The target is a four-helix bundle protein from an unclassified member of the Parcubacteria group, and the binder is a 91-residue minibinder. Every structure and binding outcome described here is a computational estimate based on the predicted interface; none has been measured.

Target sequence: MPYNQKYSNNYFPKKPVKTFQDLEIYQKALEASVAVANNLMKKEKTEKDEQEAEAAELIRHNMLPCALGLPHLIAEAHSYRFGAGTDCLVLLEKVMVNCNKMVVYIEQVRDICQIGLEHEFFEELIKKYLYIRRKTLNLQRVWKKYIEHPDVPLQKLPLR

Starting binder sequence: GLSPEEFREKLKAFDISLLKDDYDINVDDLGSVLNPELRKAFYKVFNEEEYKKMSKEERIAKFEEFLNSLSDKQLEEFGETFIGFIERIAQ

Computed backbone of the complex, before any changes:
Amino acid sequence: MPYNQKYSNNYFPKKPVKTFQDLEIYQKALEASVAVANNLMKKEKTEKDEQEAEAAELIRHNMLPCALGLPHLIAEAHSYRFGAGTDCLVLLEKVMVNCNKMVVYIEQVRDICQIGLEHEFFEELIKKYLYIRRKTLNLQRVWKKYIEHPDVPLQKLPLR
Amino acid sequence: GLSPEEFREKLKAFDISLLKDDYDINVDDLGSVLNPELRKAFYKVFNEEEYKKMSKEERIAKFEEFLNSLSDKQLEEFGETFIGFIERIAQ
Repeated sequence: MPYNQKYSNNYFPKKPVKTFQDLEIYQKALEASVAVANNLMKKEKTEKDEQEAEAAELIRHNMLPCALGLPHLIAEAHSYRFGAGTDCLVLLEKVMVNCNKMVVYIEQVRDICQIGLEHEFFEELIKKYLYIRRKTLNLQRVWKKYIEHPDVPLQKLPLR
Repeated sequence: GLSPEEFREKLKAFDISLLKDDYDINVDDLGSVLNPELRKAFYKVFNEEEYKKMSKEERIAKFEEFLNSLSDKQLEEFGETFIGFIERIAQ
């Protein structure tokens, strides 16, 4: 279901970002990680040959830490956005790389693990990670400005 | 450190630098998230109907006019809200 602001574009603006929890990329990454944990970690009870079961187990074991870690990377990047150097930008690059990895893992689960989920579940989850990747790039451009103006002591602003 | 006047000029320049990245700013939306005192000052300068017809250069000049009208305290308060607003709409 769409967020209620979709019916009120520009008439009911969202509040400005103050904490990392206000970031849409954080909210979406958290939602996606829950969907992965709840839906893509299931082991099928149907008969499978041993090689297919081993591949599925490896995919799930590598996928879950990537999904669970993504909201952590976003929160960490936000914490450094006024810090010295480019740590926040590097962390956002990691977020985008891990979004790409999630797309690959989800396609592998879809095509190898024979989970009884509809194709559209996988497609929507993939779209969510691609959405996070795109929005992360946009946010990176904003946070780049903080680094380009080192003479403004941004720590005096109540933004962290 | 910076003198108070140097800090003020750097903070204004920073806000202007955010505008140059072509964010689609709706000034009614921005005004609506300001505290009441800043909102009054903001709407004295900005009208969305006029703003959306302006060139990029005219929009920057309008923001310079607004920022120049603010006290040091108001400028800092606006900067806080403006940064978070840009972060919201840039995503």

In the starting design, two binder helices do most of the work. On helix 1, Phe7, Lys10, Phe14, Leu18 and Asp21 face target residues between Lys145 and Leu154, with Lys10 paired to Asp151 and Asp21 to Lys145. On helix 6, near the binder's C-terminus, Ile83 and Ile86 rest on target residues Tyr146 and Val142. Gly84 joins its backbone to that of target Val17, and Glu87 forms a salt bridge with target Arg81. Arg88 and Gln91 reach backbone groups in the target's Lys15 to Ile25 stretch. From helix 2, Val33 and Asp29 touch target prolines 16 and 13.

Each design below is compared with the working design, meaning the best one so far.

### Design 1: E80K + E87K

Q: Both swaps are on binder helix 6, and each turns a negative side chain positive. How does the design fare?

A: It is predicted to impair binding severely, so the starting design remains the working design. Glu80 sits against target Pro158, while Glu87 pairs with Arg81 and hydrogen-bonds to Trp143 and Tyr146. The model gives no reliable placement for the new lysines. A likely factor is that Lys87 would meet Arg81 with like charge, but the two swaps are not separated.

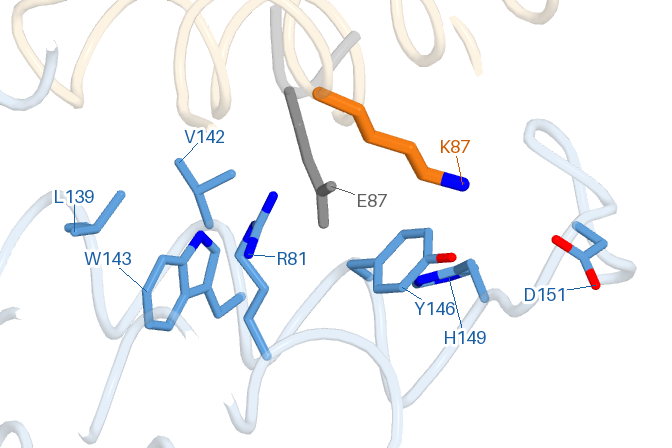
Close-up of E87K, with the old side chain in gray, the new one in orange and target residues including Arg81, Trp143 and Tyr146 in blue. Only one of the repeated predictions is pictured each time, with dashes for its possible hydrogen bonds; the description keeps to bonds found in a majority of the models.

### Design 2: F7W + T81V

Q: One swap enlarges an aromatic residue on helix 1; the other replaces a polar residue on helix 6 with a greasy one. What happens?

A: Computed binding goes up, and both swaps are carried forward. Phe7 rests on target Pro153, whereas Trp7 only grazes Tyr146. Position 81 brushes Pro16 before and after. The binder also shifts: Lys10 gives up its salt bridge with Asp151 and lies against Tyr146, Phe14 trades His149 for Val142, and Ser17 meets Lys145. These mixed contacts don't explain the gain, and neither swap can claim it alone.

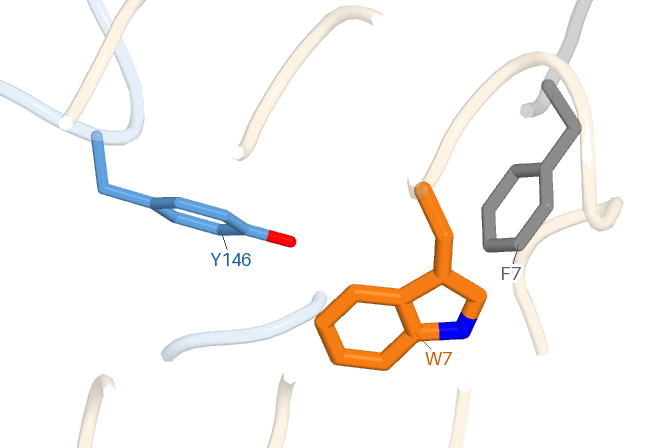
Close-up of F7W, with the old binder laid onto the new pose and target residue Tyr146 shown.

### Design 3: S17D + G84Q

Q: Ser17 on helix 1 becomes acidic, and Gly84 on helix 6 gains a long polar side chain. Is this an advance?

A: No, the calculation strongly disfavors it, and the working design stays as it was. Ser17 sits against target Lys145, and Gly84 holds a backbone-to-backbone hydrogen bond with Val17. Neither replacement can be placed with confidence. Gln84 may put bulk where glycine has none, though the pair leaves the cause open.

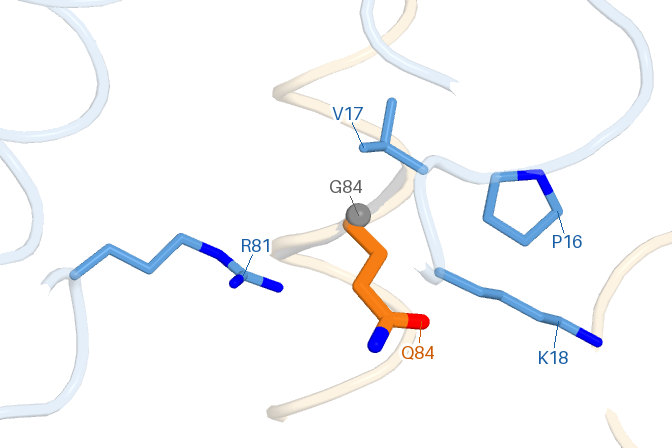
Close-up of G84Q beside target residues Pro16, Val17, Lys18 and Arg81.

### Design 4: D29Y

Q: On helix 2, a small acidic residue becomes a large aromatic one. Does the interface profit?

A: It is expected to be a weaker binder, and the swap is dropped. Asp29 and Tyr29 both lie against target Pro13, so the local contact survives. Elsewhere the pose moves: Phe14 loses Val142 and Lys145, and Ser17 loses Lys145, while Ala90 gains Leu139 and Val142. Perhaps the bulkier side chain shifts the binder at helix 1's expense.

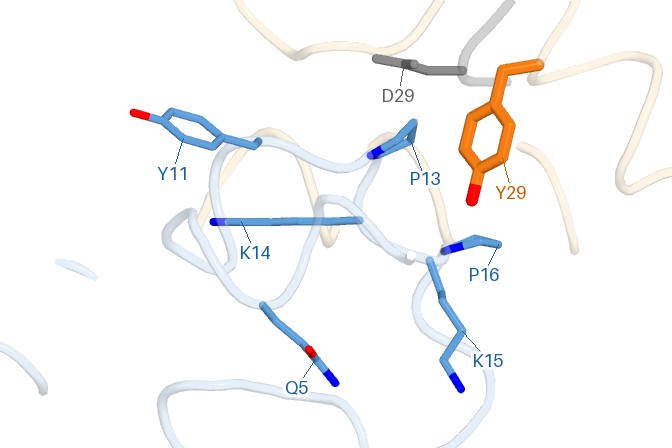
Close-up of D29Y near target residues Tyr11, Pro13, Lys14 and Pro16.

### Design 5: F14L

Q: In the middle of helix 1, an aromatic residue gives way to a smaller greasy one. Which way does the prediction go?

A: This swap is favored by the calculation and joins the working design. Phe14 touches target Val142, Lys145 and Tyr146; Leu14 keeps the last two. Nearby, Ser17 gains a hydrogen bond to Lys145, while Glu87 loses its packing against Trp143. The smaller leucine may leave room for Ser17 to engage Lys145.

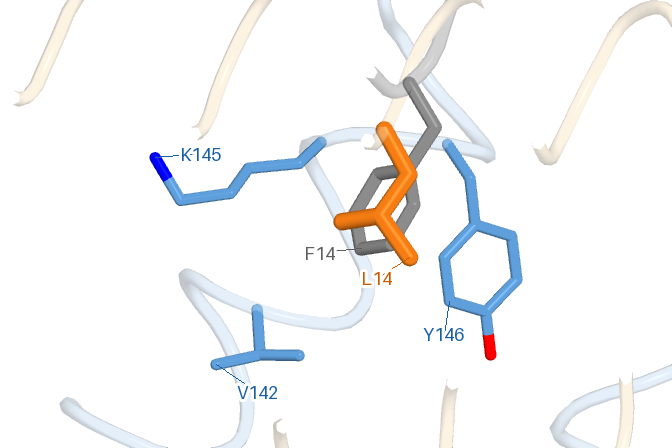
Close-up of F14L with target residues Val142, Lys145 and Tyr146.

### Design 6: E87D

Q: Position 87 on helix 6 keeps its negative charge but loses some length. Does the shorter acid matter?

A: Computed binding stays about level, so the swap is not adopted. Like Glu87, Asp87 touches target Val17 and Leu139, pairs with Arg81 and hydrogen-bonds to Trp143; it also reaches Tyr146. The pose shifts, with small gains and losses around Lys10, Ala13 and Phe85. Retaining the charge probably explains why so little changes.

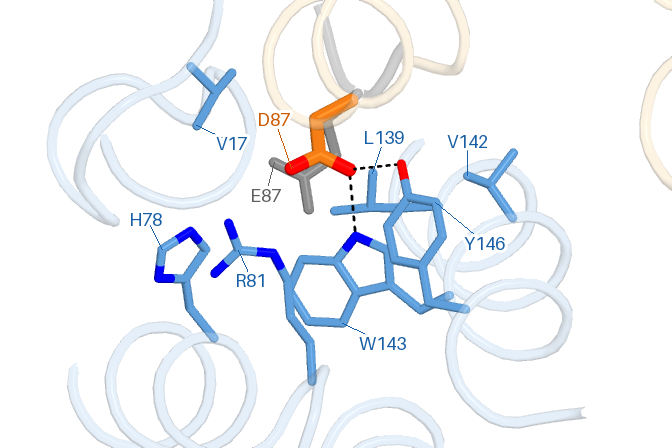
Close-up of E87D with target residues Arg81, Leu139, Trp143 and Tyr146 among those drawn.

### Design 7: S17D

Q: Here the serine-to-aspartate swap on helix 1 is tried alone. Does an acid suit this spot?

A: The design is computed to be highly unfavorable, and Ser17 stays. Ser17 hydrogen-bonds to target Lys145 and lies against it; Asp17 keeps only the packing. Leu2 also loses its contact with target Phe82, while Glu87 regains Trp143. The missing hydrogen bond may contribute, but the contacts don't account for so large a drop.

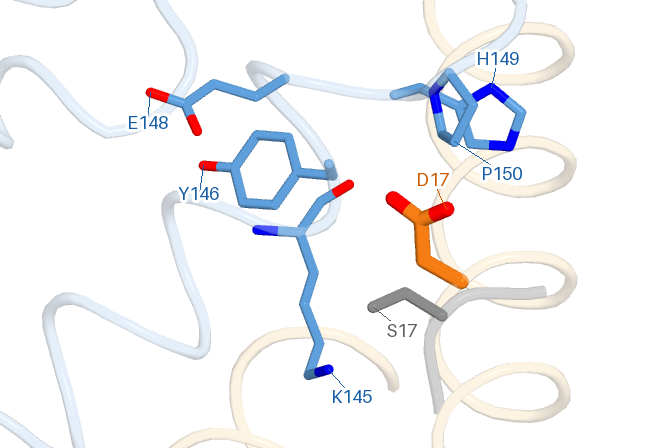
Close-up of S17D with target residues Lys145, Tyr146, Glu148 and His149.

### Design 8: W7Q

Q: The tryptophan now at position 7 of helix 1 becomes a polar glutamine. What is the cost or benefit?

A: The swap is predicted to impair binding, and Trp7 is kept. In the current pose Trp7 lies against target Phe82, whereas Gln7 finds no lasting partner. Leu2 also leaves Phe82, and Phe85 leaves Pro16. In this setting, a polar side chain is probably a poorer match for aromatic Phe82.

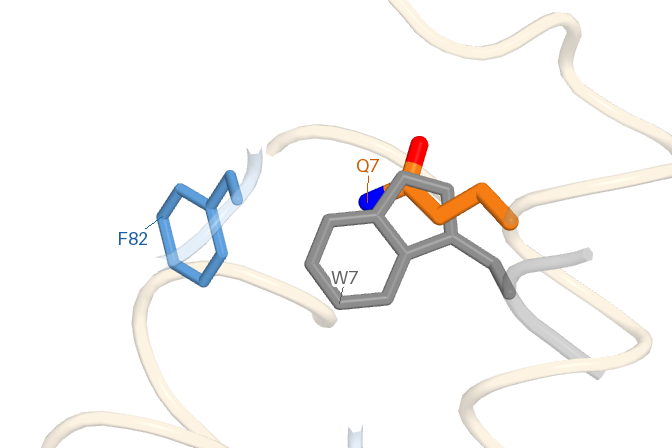
Close-up of W7Q beside target residue Phe82.

### Design 9: S17D + E87D

Q: Two swaps already seen singly, one on each main helix, are combined. Do they help each other?

A: The pair is expected to be a weaker binder, and neither swap is taken up. Asp17 exchanges the hydrogen bond to target Lys145 for one to His149. Asp87 keeps the Arg81 salt bridge and hydrogen-bonds to Trp143 and Tyr146, but loses Leu139. Leu2 and Trp7 both leave Phe82. Since E87D alone is about neutral and S17D alone costly, position 17 is the likelier source of the loss.

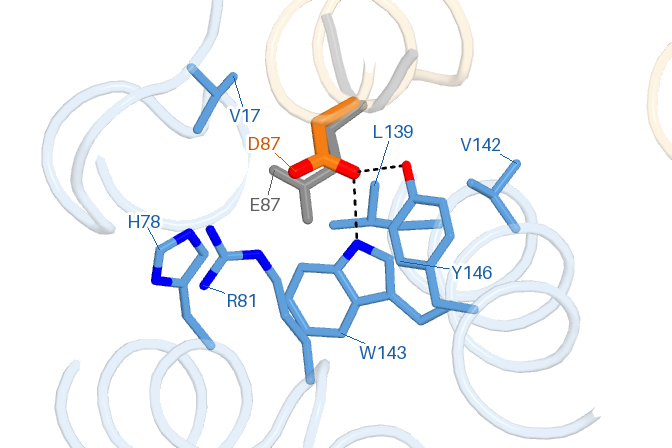
Close-up of E87D, from the paired design, with target residues Val17, Arg81, Trp143 and Tyr146 among those drawn.

### Design 10: S17D + P36E

Q: Aspartate at 17 is now joined by a swap on helix 3, where proline becomes glutamate. What does the model say?

A: Computed binding goes down sharply, leaving the working design unchanged. Position 36 has no steady target contact with either residue. Asp17 stays against target Lys145 but hydrogen-bonds to His149 instead. Leu2 loses Phe82, Leu18 loses Lys145 and Phe85 loses Pro16. S17D alone already brings a large drop, so the effect of P36E can't be read from this pair.

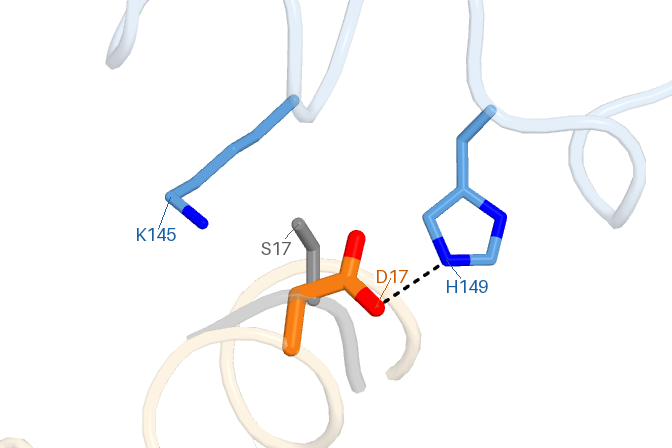
Close-up of S17D, from the design that also carries P36E, with target residues Lys145 and His149.

### Design 11: E80D + R88L

Q: On helix 6, one acid is shortened and an arginine becomes a greasy leucine. Can the helix absorb both?

A: Apparently not: the design is strongly disfavored by the calculation, and both swaps are dropped. Glu80 touches target Phe82, but Asp80 touches nothing steadily. Arg88's side chain hydrogen-bonds to the backbone of Lys15 and Asp22, while Leu88 merely lies against Lys14 and Pro16. Leucine cannot replace those hydrogen bonds, a plausible part of the loss, though E80D may share in it.

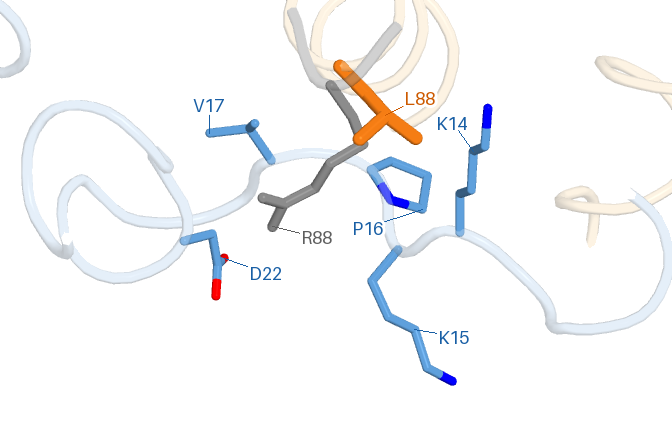
Close-up of R88L with target residues Lys14, Lys15, Val17 and Asp22.

### Design 12: W7Q + D15L

Q: Glutamine returns at position 7, this time with an acid-to-leucine swap at position 15, also on helix 1. Does the company change the result?

A: It does: the pair is predicted to improve binding, and both swaps enter the working design. Gln7 now rests on target Pro153, while position 15 has no steady contact before or after. As the pose shifts, Leu11 reaches Leu154, and Leu14 reaches His149 and Val152. That added greasy contact may help. W7Q alone was unfavorable, so the gain depends on the combination; D15L alone is untested.

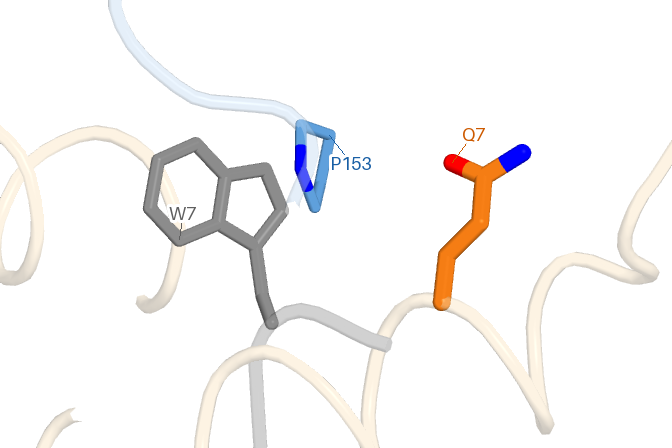
Close-up of W7Q, with the old binder laid onto the new pose and target residue Pro153 shown.

### Design 13: G84W

Q: The smallest residue on helix 6 is replaced by the largest. Is there room?

A: Seemingly little, since this is expected to be a far weaker binder, and Gly84 stays. Glycine's backbone hydrogen bond with target Val17 disappears, and Trp84 lies on Pro16 and Lys18 instead. Lys10 regains its salt bridge with Asp151, but Leu18 loses Tyr146 and Val33 loses Pro16. The likely problem is bulk that keeps the two backbones apart.

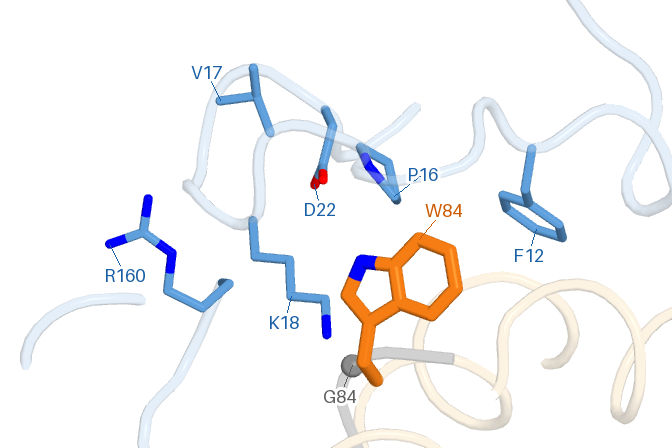
Close-up of G84W with target residues Pro16, Val17 and Lys18 among those drawn.

### Design 14: D21E + E87Q

Q: Helix 1 gets a longer acid, and helix 6 exchanges an acid for its neutral relative. How do these balance?

A: The balance is computed to be very unfavorable, and neither swap is kept. Glu21 holds the salt bridge to target Lys145 and adds one to Arg141. Gln87 preserves the packing and the hydrogen bonds to Trp143 and Tyr146 but, being neutral, loses the salt bridge with Arg81. That loss is a reasonable suspect. Ser17 and Glu80 also lose hydrogen bonds, and the swaps are not separated.

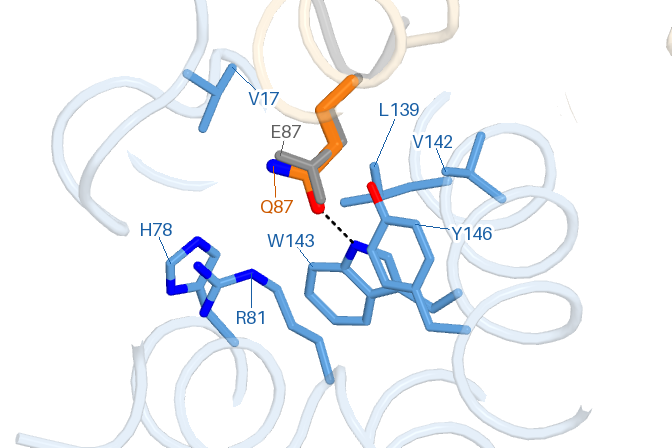
Close-up of E87Q with target residues Arg81, Leu139, Trp143 and Tyr146 among those drawn.

### Design 15: V33Y + R88Y

Q: Two tyrosines arrive together, one on helix 2 and one on helix 6. Do they strengthen the grip?

A: The model predicts weaker binding, so Val33 and Arg88 remain. Val33 touches only target Pro16; Tyr33 also covers Lys14 and Lys15 and hydrogen-bonds to the backbone of Lys14. Tyr88 rests on Lys14 and Lys15 but loses Arg88's hydrogen bonds to the backbone of Lys15 and Asp22. Losing those may outweigh the new contacts, though the pair doesn't prove it.

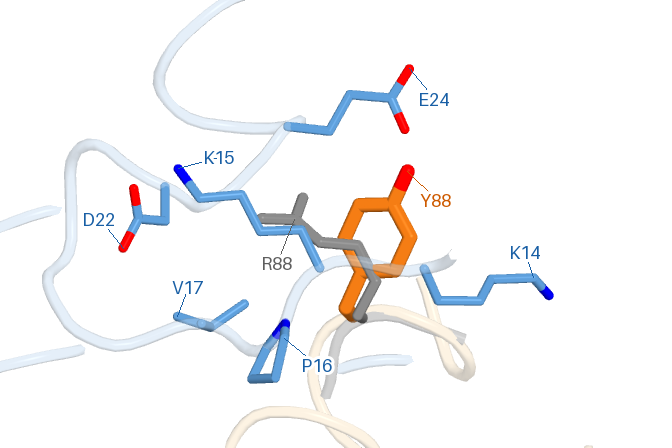
Close-up of R88Y with target residues Lys14, Lys15, Val17 and Asp22 among those drawn.

### Design 16: I83V

Q: A greasy residue on helix 6 is trimmed slightly. Is the difference felt?

A: Hardly; computed binding is about unchanged, and Ile83 is retained. Ile83 touches target Phe82, Tyr146 and Leu154. Val83 gives up Phe82 but keeps the other two, and its backbone hydrogen-bonds to Tyr146. The two side chains are similar in size and character, which fits the near tie.

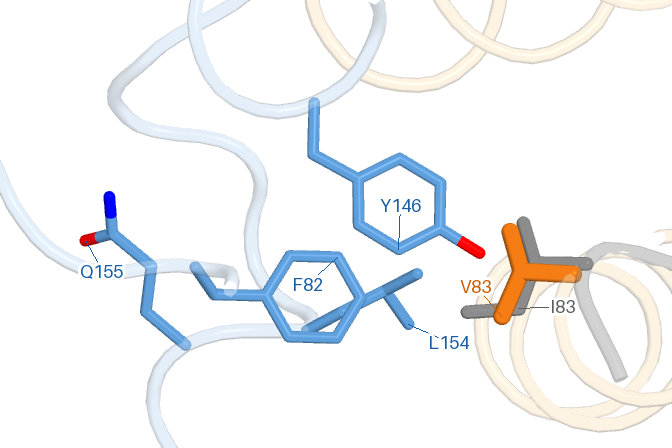
Close-up of I83V with target residues Phe82, Tyr146, Leu154 and Gln155.

### Design 17: R88I + Q91Y

Q: Two polar residues at the end of the binder become a greasy one and an aromatic one. What follows?

A: Binding is predicted to be greatly impaired, and both swaps are rejected. Ile88 only skims target Asp22, without Arg88's hydrogen bonds to the backbone of Lys15 and Asp22. Gln91's side chain hydrogen-bonds to the backbone of Glu24 and Ile25, and its own backbone to Lys135; Tyr91 makes only glancing contacts. The lost polar contacts probably matter, but the two positions can't be ranked.

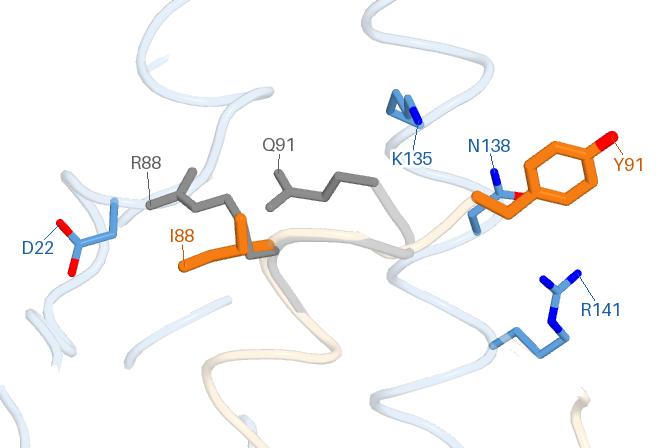
Close-up of R88I and Q91Y, with the old binder laid onto the new pose and target residues Asp22, Lys135, Asn138 and Arg141 shown.

### Design 18: S17D

Q: Aspartate is tried once more at position 17, now with Gln7, Leu14 and Leu15 on the same helix. Is the verdict the same as before?

A: No, this time the design comes out about even with the working design, though it doesn't replace it. Asp17 forms a salt bridge with target Lys145 and a hydrogen bond to His149, but sits close to Glu148, which has the same charge. Glu80 meanwhile loses Leu154 and its hydrogen bonds to Gln155. Attraction to Lys145 may be offset by repulsion from Glu148.

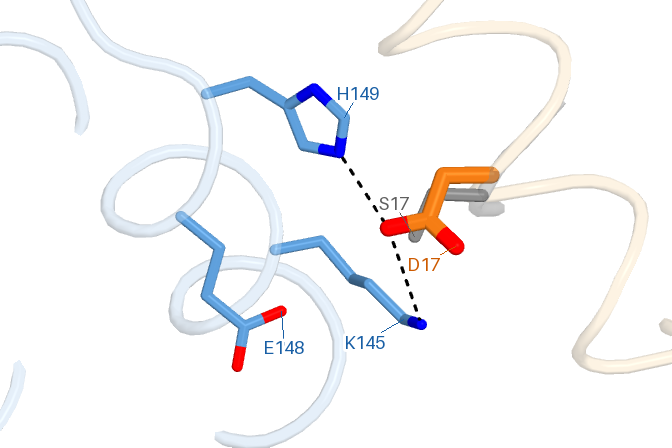
Close-up of S17D with target residues Lys145, Glu148 and His149.

### The overall best design

The best design is the one reached with W7Q + D15L. Relative to the start it carries F7Q, F14L, D15L and T81V, and it is predicted to be a far stronger binder.

Final binder sequence: GLSPEEQREKLKALLISLLKDDYDINVDDLGSVLNPELRKAFYKVFNEEEYKKMSKEERIAKFEEFLNSLSDKQLEEFGEVFIGFIERIAQ

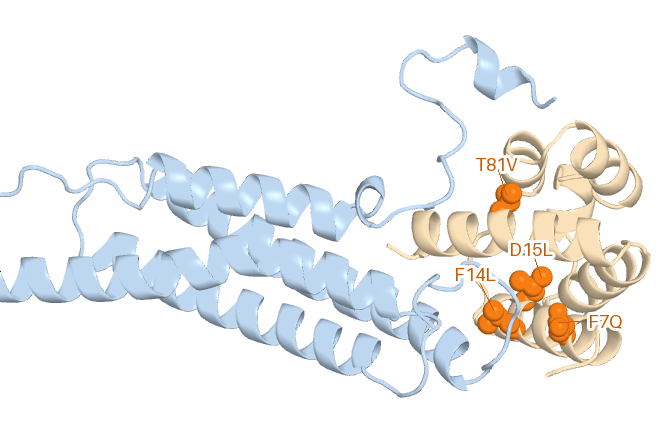
The whole final complex, with the target in pale blue, the binder in pale orange and the side chains that differ from the start as orange spheres.

### What this target wants from a binder

On helix 6, the predictions favor an acid at position 87, facing target Arg81. Aspartate does about as well as glutamate, while designs with lysine or glutamine there fare far worse, always alongside a second swap. Position 84 should stay glycine, close to the backbone of Val17: tryptophan alone is very costly, and glutamine fails in a pair. Arginine at 88 and glutamine at 91 look valuable for reaching target backbone groups. Leucine, isoleucine and tyrosine at 88 all appear in weaker designs, but never alone. Position 83 wants a medium-sized greasy residue, and either isoleucine or valine serves.

On helix 1, leucine is preferred to phenylalanine at 14, against Lys145 and Tyr146. Asp21 offers a charge partner for Lys145; glutamate keeps that pairing, but its own effect is unresolved. Position 17 depends on its surroundings: serine is the safer choice, while aspartate ranges from very costly to neutral. Position 7 is similar, with glutamine favored only when leucine occupies 15.

On helix 2, the predictions advise against tyrosine at 29. Overall, they favor matching the target's positive charges with acids, keeping greasy contacts near Tyr146 and Leu154, and avoiding bulk at Gly84. Contacts alone are an imperfect guide, since several designs gain them and are still predicted to bind less well.